# Side-Chain Requirements of a Nanobody Interface on Ribonuclease VapC

The surface covered by this nanobody lies on a cyanobacterial ribonuclease VapC, and comprises neighbouring helices and their adjoining loops. All structures and outcomes described here come from computation, and none has been measured.

Target sequence: MTYLLDSNVCIRLINNSSRAVTTRLAAQQPEDIYVSTITQLELYYGAYRSAQHSRNLEILQRFFSQFTIISLEPETARVAGRIRAELAAIGKPIGPNDLQIAAIAVANNLILVTHNVREFNRVNGLLLEDWDQEEA

Starting nanobody: QVQLVESGGGLVQAGGSLRLSCVVSGSVSRPLAMGWYRQAPGKQRELVAAINSFGNTNYVDSVKGRFTISKDNAKKTVYLQMNSLKPEDTADYFCNLVWAGGSGGEVWGQGTQVTVSS

In silico complex, binder last:
């Protein structure tokens, strides 16, 4: 199973705010875990806004070094365009960063790990897991 | 094999202090978090405090301001400093380690008893 982590899941891992997410990550091979450059953008923005720039940047560098980094490739942009058009047609658009994350997951057959299931459930062809829930 | 050995438990009067230690024997390739959990008789085990590889901590609300988790990487040891102890803190205290490894690594210590008398 190969996974793409959303930005909030990464924040929970870094901040140690969810045992469930940490335990589920421990069960995976490191090479099966992806983080997008979109998530990097969001977390670097948070670090530069913080009072502890240097500390938070060092933490992010260490955190990201553990995973495979993936970006929106030109061919994935076509998938993003399709998803955006489909959601617009039903009047339920998605945020632009979430759109790009969803498109990366769909195009690369990755399971998106997110707690924001309601927003991402609208995307056709997107597989989701919510690691913040207790296992059944 | 990775093993955790807790120490520092005992009997203490309310308002007193204890320091728990958890020594890691063996090694793991990528530790993610260590923590202290407690279990009172007839109750479920609950998180008390955790610290991850970035030094970020998490505490259950009932111990915030009274307990402090810390680690000494050179000694492969995690500490729980427990101040202003209350009878409600009476429990078995267990150390936990979680590491990344594909098969998923989690190990528990055997526990150390803390008893807080009024």
């Amino acid at each position: 199973m190969t996974y793409l982590l959303d930005s909030n899941v990464c924040i929970r891992l870094i901040n140690n705010s969810s045992r469930a997410v940490t335990t589920r990550l421990a069960a995976q091979q490191p090479e099966d875990i992806y983080v997008s450059t979109i998530t990097q953008l969001e977390l670097y923005y948070g670090a530069y806004r913080s009072a502890q720039h240097s500390r938070n940047l060092e933490i992010l560098q260490r955190f990201f070094s553990q995973f495979t980094i993936i970006s929106l490739e030109p061919e994935t942009a076509r998938v993003a365009g399709r998803i955006r058009a489909e959601l617009a047609a039903i009047g339920k658009p998605i945020g632009p960063n979430d759109l790009q994350i969803a498109a990366i997951a769909v195009a690369n057959n990755l399971i998106l790990v997110t707690h924001n299931v309601r927003e991402f459930n609208r995307v056709n062809g997107l597989l989701l897991e919510d690691w913040d829930q207790e296992e059944a | 094999q990775v093993q955790l050995v807790e120490s520092g438990g005992g009997l203490v009067q309310a308002g007193g202090s204890l320091r728990l230690s958890c020594v890691v024997s063996g090694s793991v390739s990528r530790p993610l978090a260590m923590g202290w959990y407690r279990q009172a008789p007839g109750k479920q085990r609950e998180l008390v405090a955790a610290i991850n590889s970035f030094g970020n901590t998490n505490y259950v609300d009932s111990v915030k301001g009274r307990f402090t988790i810390s680690k000494d990487n050179a000694k492969k040891t995690v500490y729980l400093q427990m101040n202003s102890l209350k009878p409600e803190d009476t429990a078995d205290y267990f150390c936990n380690l979680v590491w990344a490894g594909g098969s998923g690594g989690e190990v528990w210590g055997q526990g150390t008893q803390v008893t807080v008398s009024s």

Nanobody numbering is sequential along the chain. Initially, CDR2 lies against target Leu13 to Asn16 and the helix bearing Arg62, CDR1 reaches Thr22, Ala26 and Gln66, and binder Tyr37 and Glu106 engage target Arg19. Each trial alters the current lead, at first the starting nanobody, and is compared with it.

## 1. Gly104→Tyr

Binder Gly104, in CDR3, only grazes target Ala26 and Ala27. Tyrosine is predicted to diminish binding sharply, and no reliable pose emerges. The loop may be unable to accommodate so large a ring.

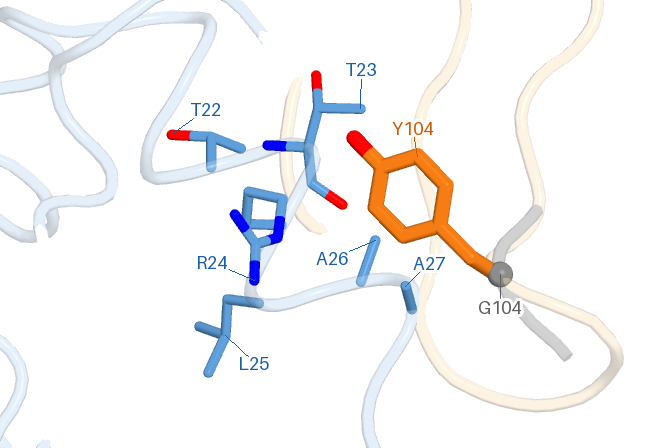
Gly104→Tyr overlaid on the earlier pose near target Ala26 and Ala27, with the old residue gray, the new orange and the target blue. Here and below, any dashes link polar atoms that lie close in one sampled model; the text follows the consensus of the predictions, so the two can differ.

## 2. Val98→Leu

Binder Val98, in CDR3, lightly brushes target Thr22, Thr23 and Ala26. The change is predicted to boost binding and enters the current lead. Leucine packs against those residues and Arg19, suggesting that its extra length closes a gap. Elsewhere, binder Asn96 gains a hydrogen bond to Arg19, while binder Leu32 loses its packing against Thr22.

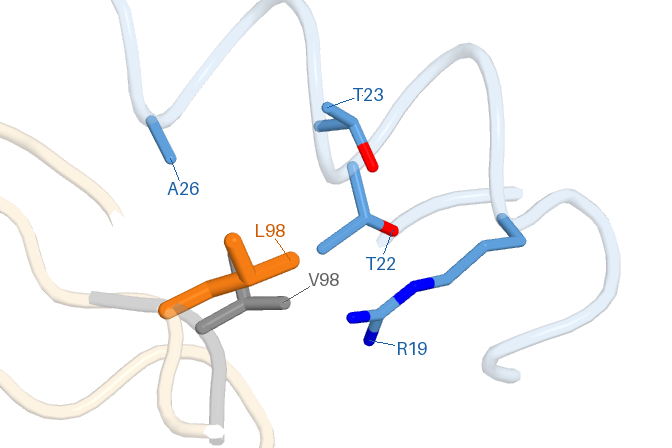
Val98→Leu beside target Arg19, Thr22, Thr23 and Ala26.

## 3. Gly105→Val

In the current lead, CDR3 residue Gly105 shares a backbone hydrogen bond with target Ala26. The predicted effect of valine is strongly negative, leaving the placement uncertain. A branched side chain may oppose the backbone shape that this bond requires.

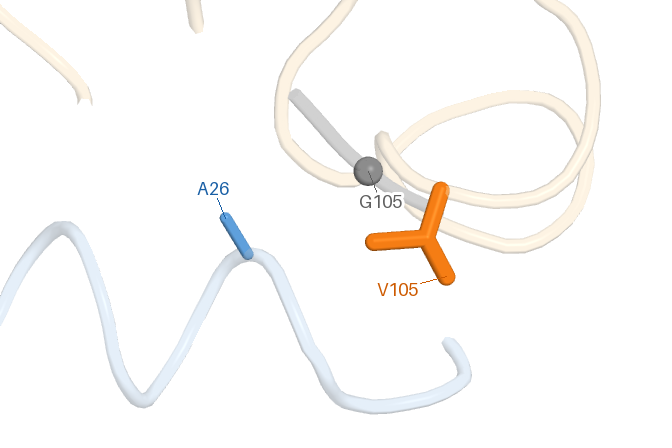
Gly105→Val near target Ala26.

## 4. Phe54→Lys

Binder Phe54, in CDR2, rests against target Ile14, Ile59, Arg62 and Phe63. The lysine variant scores far below the current lead and has no dependable pose. Lysine would bring a positive charge into a largely hydrophobic patch beside an arginine, probably at considerable cost.

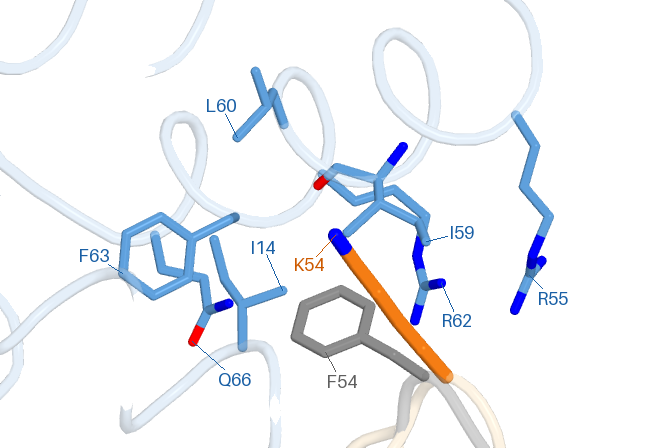
Phe54→Lys overlaid on the earlier pose, among target Ile14, Ile59, Arg62 and Phe63.

## 5. Phe54→Val

Valine replaces the same binder ring that covers target Ile14, Ile59, Arg62 and Phe63. It is predicted to diminish binding greatly, with no trustworthy complex. Hydrophobicity alone appears insufficient, perhaps because valine cannot span the patch.

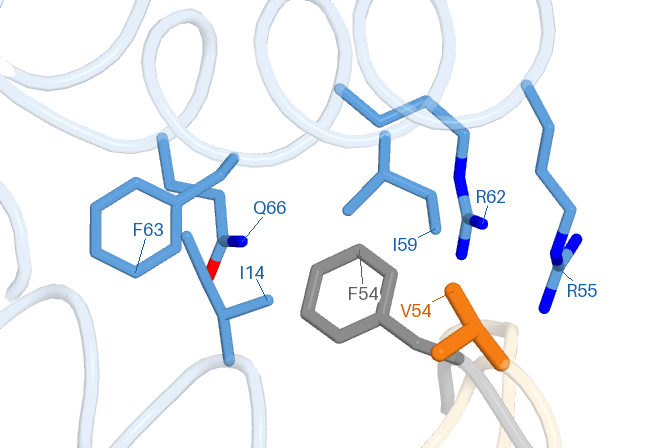
Phe54→Val overlaid on the earlier pose, facing target Ile14, Ile59, Arg62 and Phe63.

## 6. Gly104→Thr

Binder Gly104 now makes only glancing contact with target Ala26. With threonine the predicted effect is roughly neutral, and the current lead stands. Threonine skims Ala26 and Ala27 without packing firmly. The position seems to admit a modest side chain, although tyrosine was tried on an earlier design.

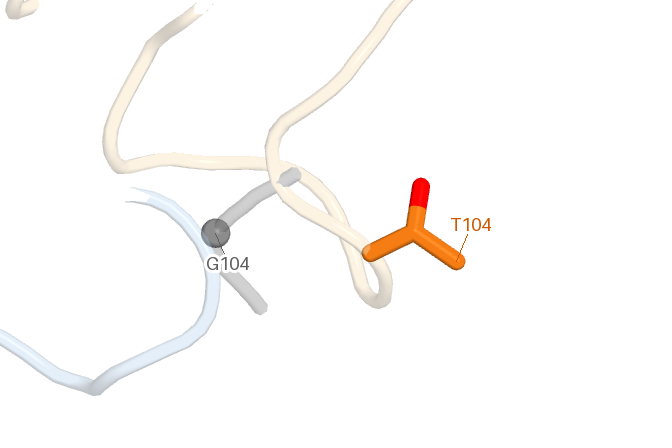
Gly104→Thr with the old binder overlaid on the new pose, and no target residue near enough to draw.

## 7. Phe54→Trp

This change enlarges the binder ring lying against target Ile14, Ile59, Arg62 and Phe63. Tryptophan scores far below phenylalanine, and the pose is unresolved. Together with lysine and valine, it suggests that the site selects for size and shape as well as nonpolar character.

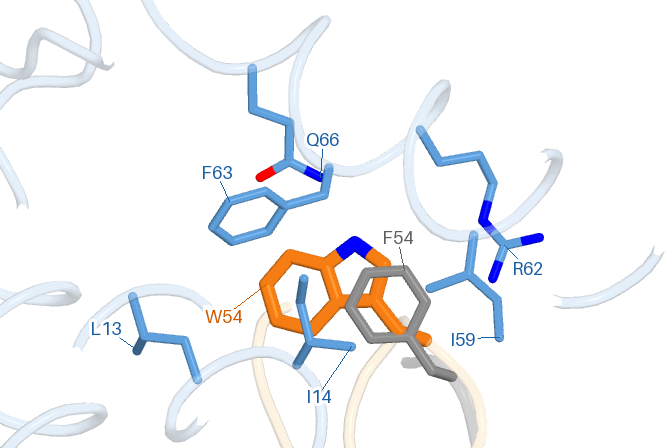
Phe54→Trp among target Leu13, Ile14, Ile59, Arg62 and Phe63.

## 8. Ser53→Ile

Binder Ser53, in CDR2, hydrogen-bonds through its backbone to target Arg62. Isoleucine has a strongly negative predicted effect and gives no reliable pose. Since isoleucine could offer the same backbone bond, the contacts do not explain this result.

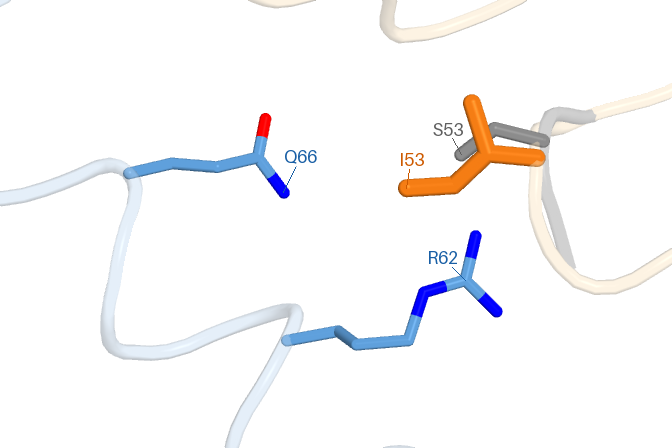
Ser53→Ile near target Arg62 and Gln66.

## 9. Arg30→Val

Binder Arg30, in CDR1, contacted target Gln66 at the start but leans on target Pro30 in the current lead. Valine is predicted to diminish binding severely, and the placement becomes doubtful. It may be too short to reach the proline.

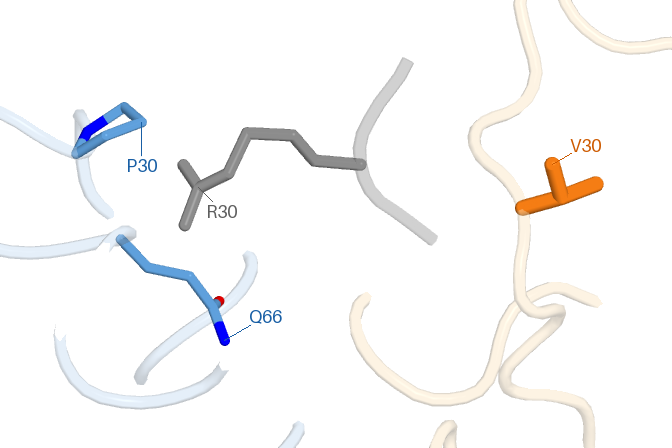
Arg30→Val overlaid on the earlier pose, near target Pro30 and Gln66.

## 10. Phe54→Ala

Alanine trims binder Phe54, with its contacts to target Ile14, Ile59, Arg62 and Phe63, to a methyl group. The variant scores far below the current lead, without a credible pose. The patch is presumably left uncovered, again implicating the fit of the phenyl ring.

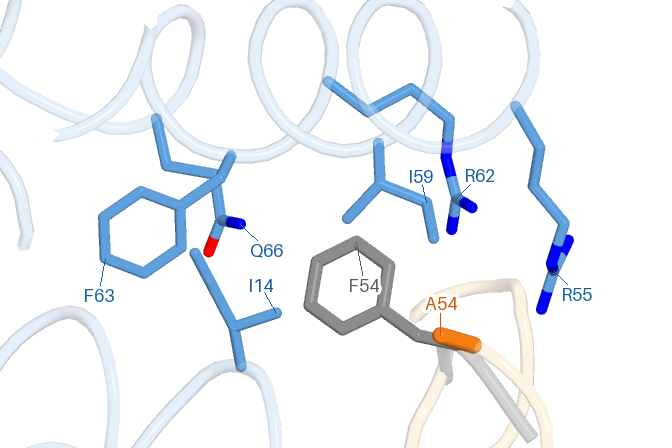
Phe54→Ala overlaid on the earlier pose, opposite target Ile14, Ile59, Arg62 and Phe63.

## 11. Ser103→Val

Binder Ser103, in CDR3, has no persistent contact with the target. The predicted effect of valine is strongly negative, and no pose is well supported. The contacts offer no explanation, though an altered loop conformation is possible.

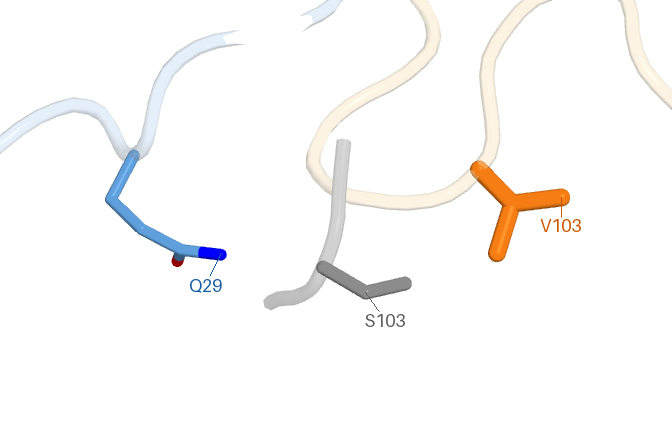
Ser103→Val overlaid on the earlier pose, near target Gln29.

## 12. Leu98→Glu

Binder Leu98 sits against target Arg19, Thr22, Thr23 and Ala26. Glutamate is predicted to diminish binding sharply and yields no dependable complex. Although it could in principle pair with Arg19, the ordering of leucine, valine and glutamate suggests that this site favors nonpolar bulk.

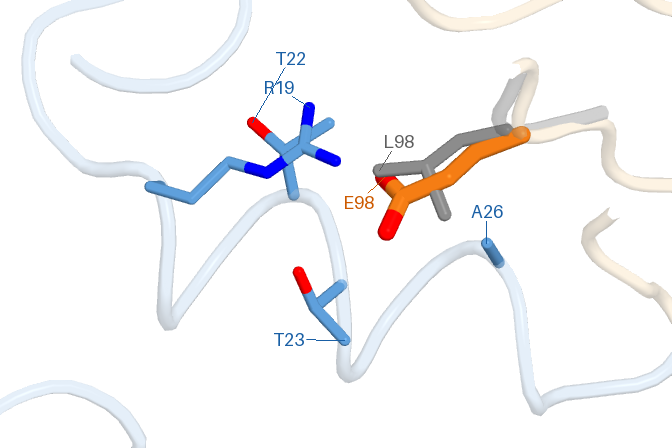
Leu98→Glu overlaid on the earlier pose, beside target Arg19, Thr22, Thr23 and Ala26.

## 13. Asn58→Phe

Binder Asn58, in CDR2, hydrogen-bonds to the backbone of target Asn16. Phenylalanine scores far below it, with an uncertain pose. The ring cannot supply that bond and may also crowd the target loop.

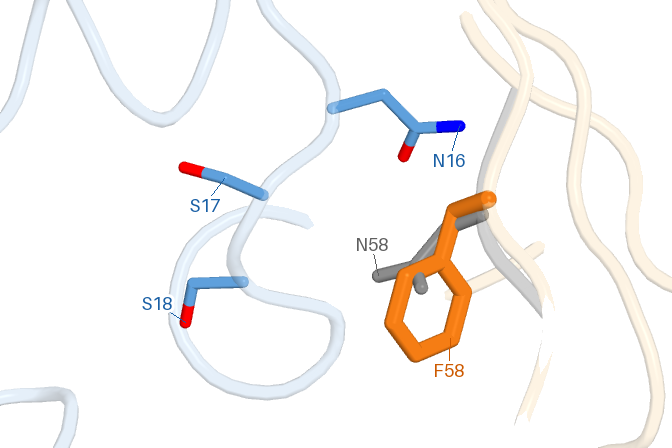
Asn58→Phe overlaid on the earlier pose, near target Asn16, Ser17 and Ser18.

## 14. Asn58→Gly

Glycine removes the binder side chain that bonds to the backbone of target Asn16. The predicted effect is strongly negative. A pose remains, but Gly58 merely brushes Asn16. Since large and minimal replacements both fare badly, loss of the hydrogen bond is the likeliest common cause.

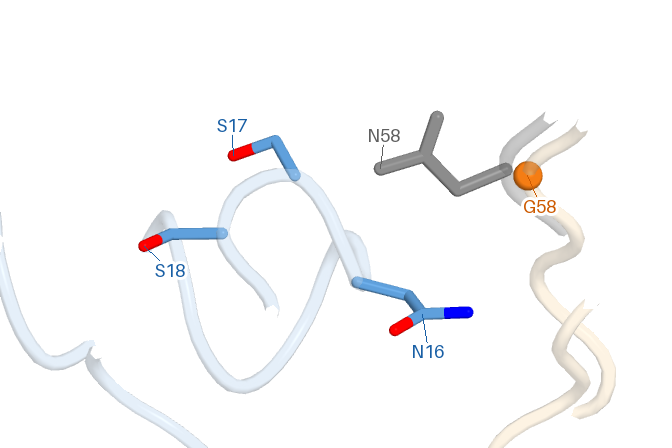
Asn58→Gly near target Asn16, Ser17 and Ser18.

## 15. Asn52→Lys

Binder Asn52, in CDR2, hydrogen-bonds to the backbone of target Leu13 and Ile14 and rests against Asn16. Lysine is predicted to diminish binding greatly, leaving no reliable placement. Its long, charged chain probably cannot reproduce the geometry of the compact amide.

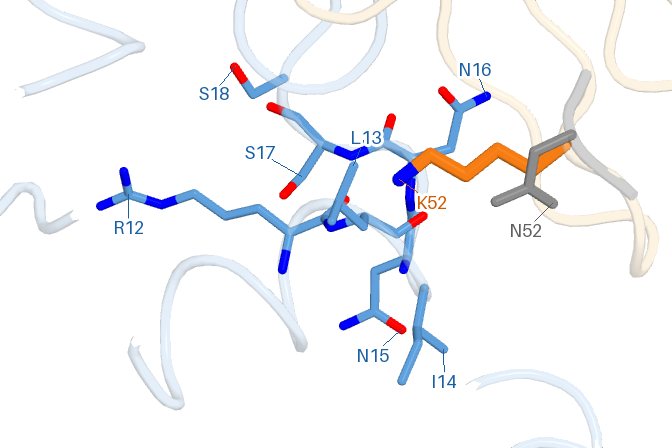
Asn52→Lys overlaid on the earlier pose, beside target Leu13, Ile14 and Asn16.

## 16. Ala100→Leu

Binder Ala100, in CDR3, makes only faint contact with target Pro30. The leucine variant scores far above the current lead and replaces it, retaining Leu98. Leu100 packs against target Leu25, Gln28, Pro30 and Phe67, while binder Gly101 gains a backbone hydrogen bond with Gln28. Leucine probably fills a mostly hydrophobic site beyond the reach of alanine, and may thereby steady the loop.

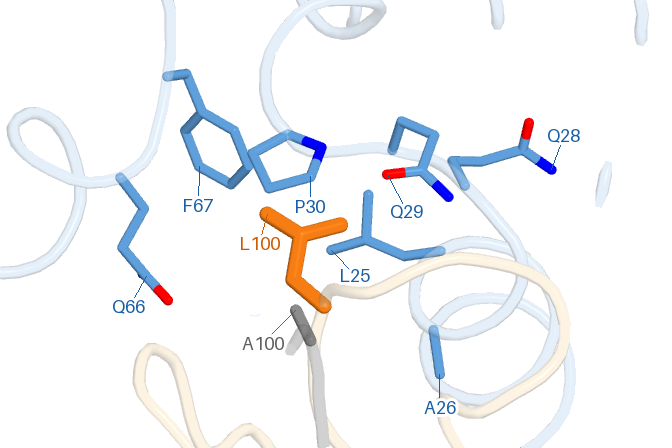
Ala100→Leu among target Leu25, Gln28, Pro30 and Phe67.

## 17. Ser53→Ile

This change is now made with Leu100 present, where binder Ser53 still bonds through its backbone to target Arg62. The predicted effect is about neutral, so serine stays. Isoleucine preserves the bond and adds no contact. The contrast with trial 8 suggests that firmer CDR3 anchoring makes the modelled complex more tolerant.

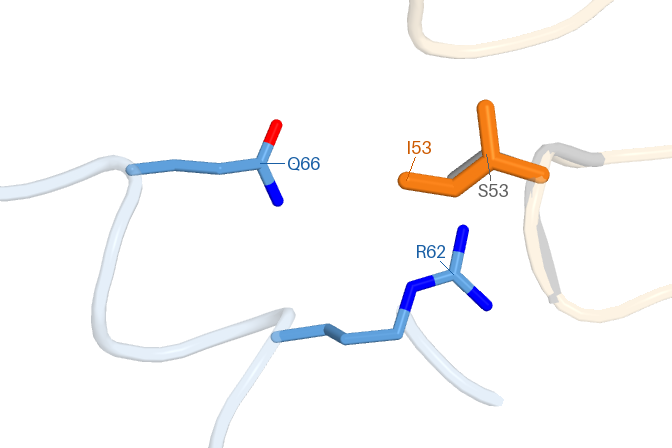
Ser53→Ile in the Leu100 design, near target Arg62 and Gln66.

## The resulting design and what the target favors

The best design carries Val98→Leu and Ala100→Leu. It scores far above the starting nanobody, and its interface is predicted with confidence.

Final nanobody: QVQLVESGGGLVQAGGSLRLSCVVSGSVSRPLAMGWYRQAPGKQRELVAAINSFGNTNYVDSVKGRFTISKDNAKKTVYLQMNSLKPEDTADYFCNLLWLGGSGGEVWGQGTQVTVSS

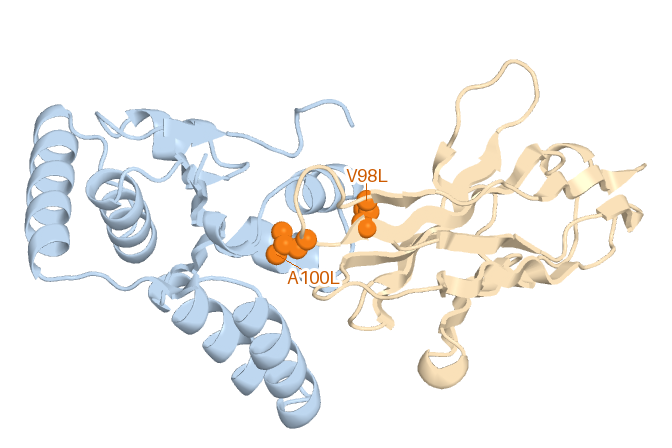
The final complex, with the target pale blue, the binder pale orange and the changed side chains Leu98 and Leu100 as orange spheres.

The predictions favor closely fitted nonpolar side chains at three binder positions: phenylalanine at 54 against target Ile14, Ile59, Arg62 and Phe63; leucine at 98 against Thr22, Thr23 and Ala26; and leucine at 100 against Leu25, Gln28, Pro30 and Phe67. They also favor asparagine at binder positions 52 and 58, bonding to the target backbone at Leu13, Ile14 and Asn16, and the long Arg30 against target Pro30. Binder Tyr37, Asn56, Gly101 and Gly102 add hydrogen bonds, but were never varied.

The predictions disfavor lysine at binder positions 52 and 54, glutamate at 98, and either shrinking or enlarging Phe54. They also argue against valine at 30, 103 or 105 and tyrosine at 104. Threonine at 104 brings no predicted gain, and isoleucine at 53 is tolerated only in the design carrying Leu100, so the other penalties, all computed before that leucine was added, may likewise depend on context.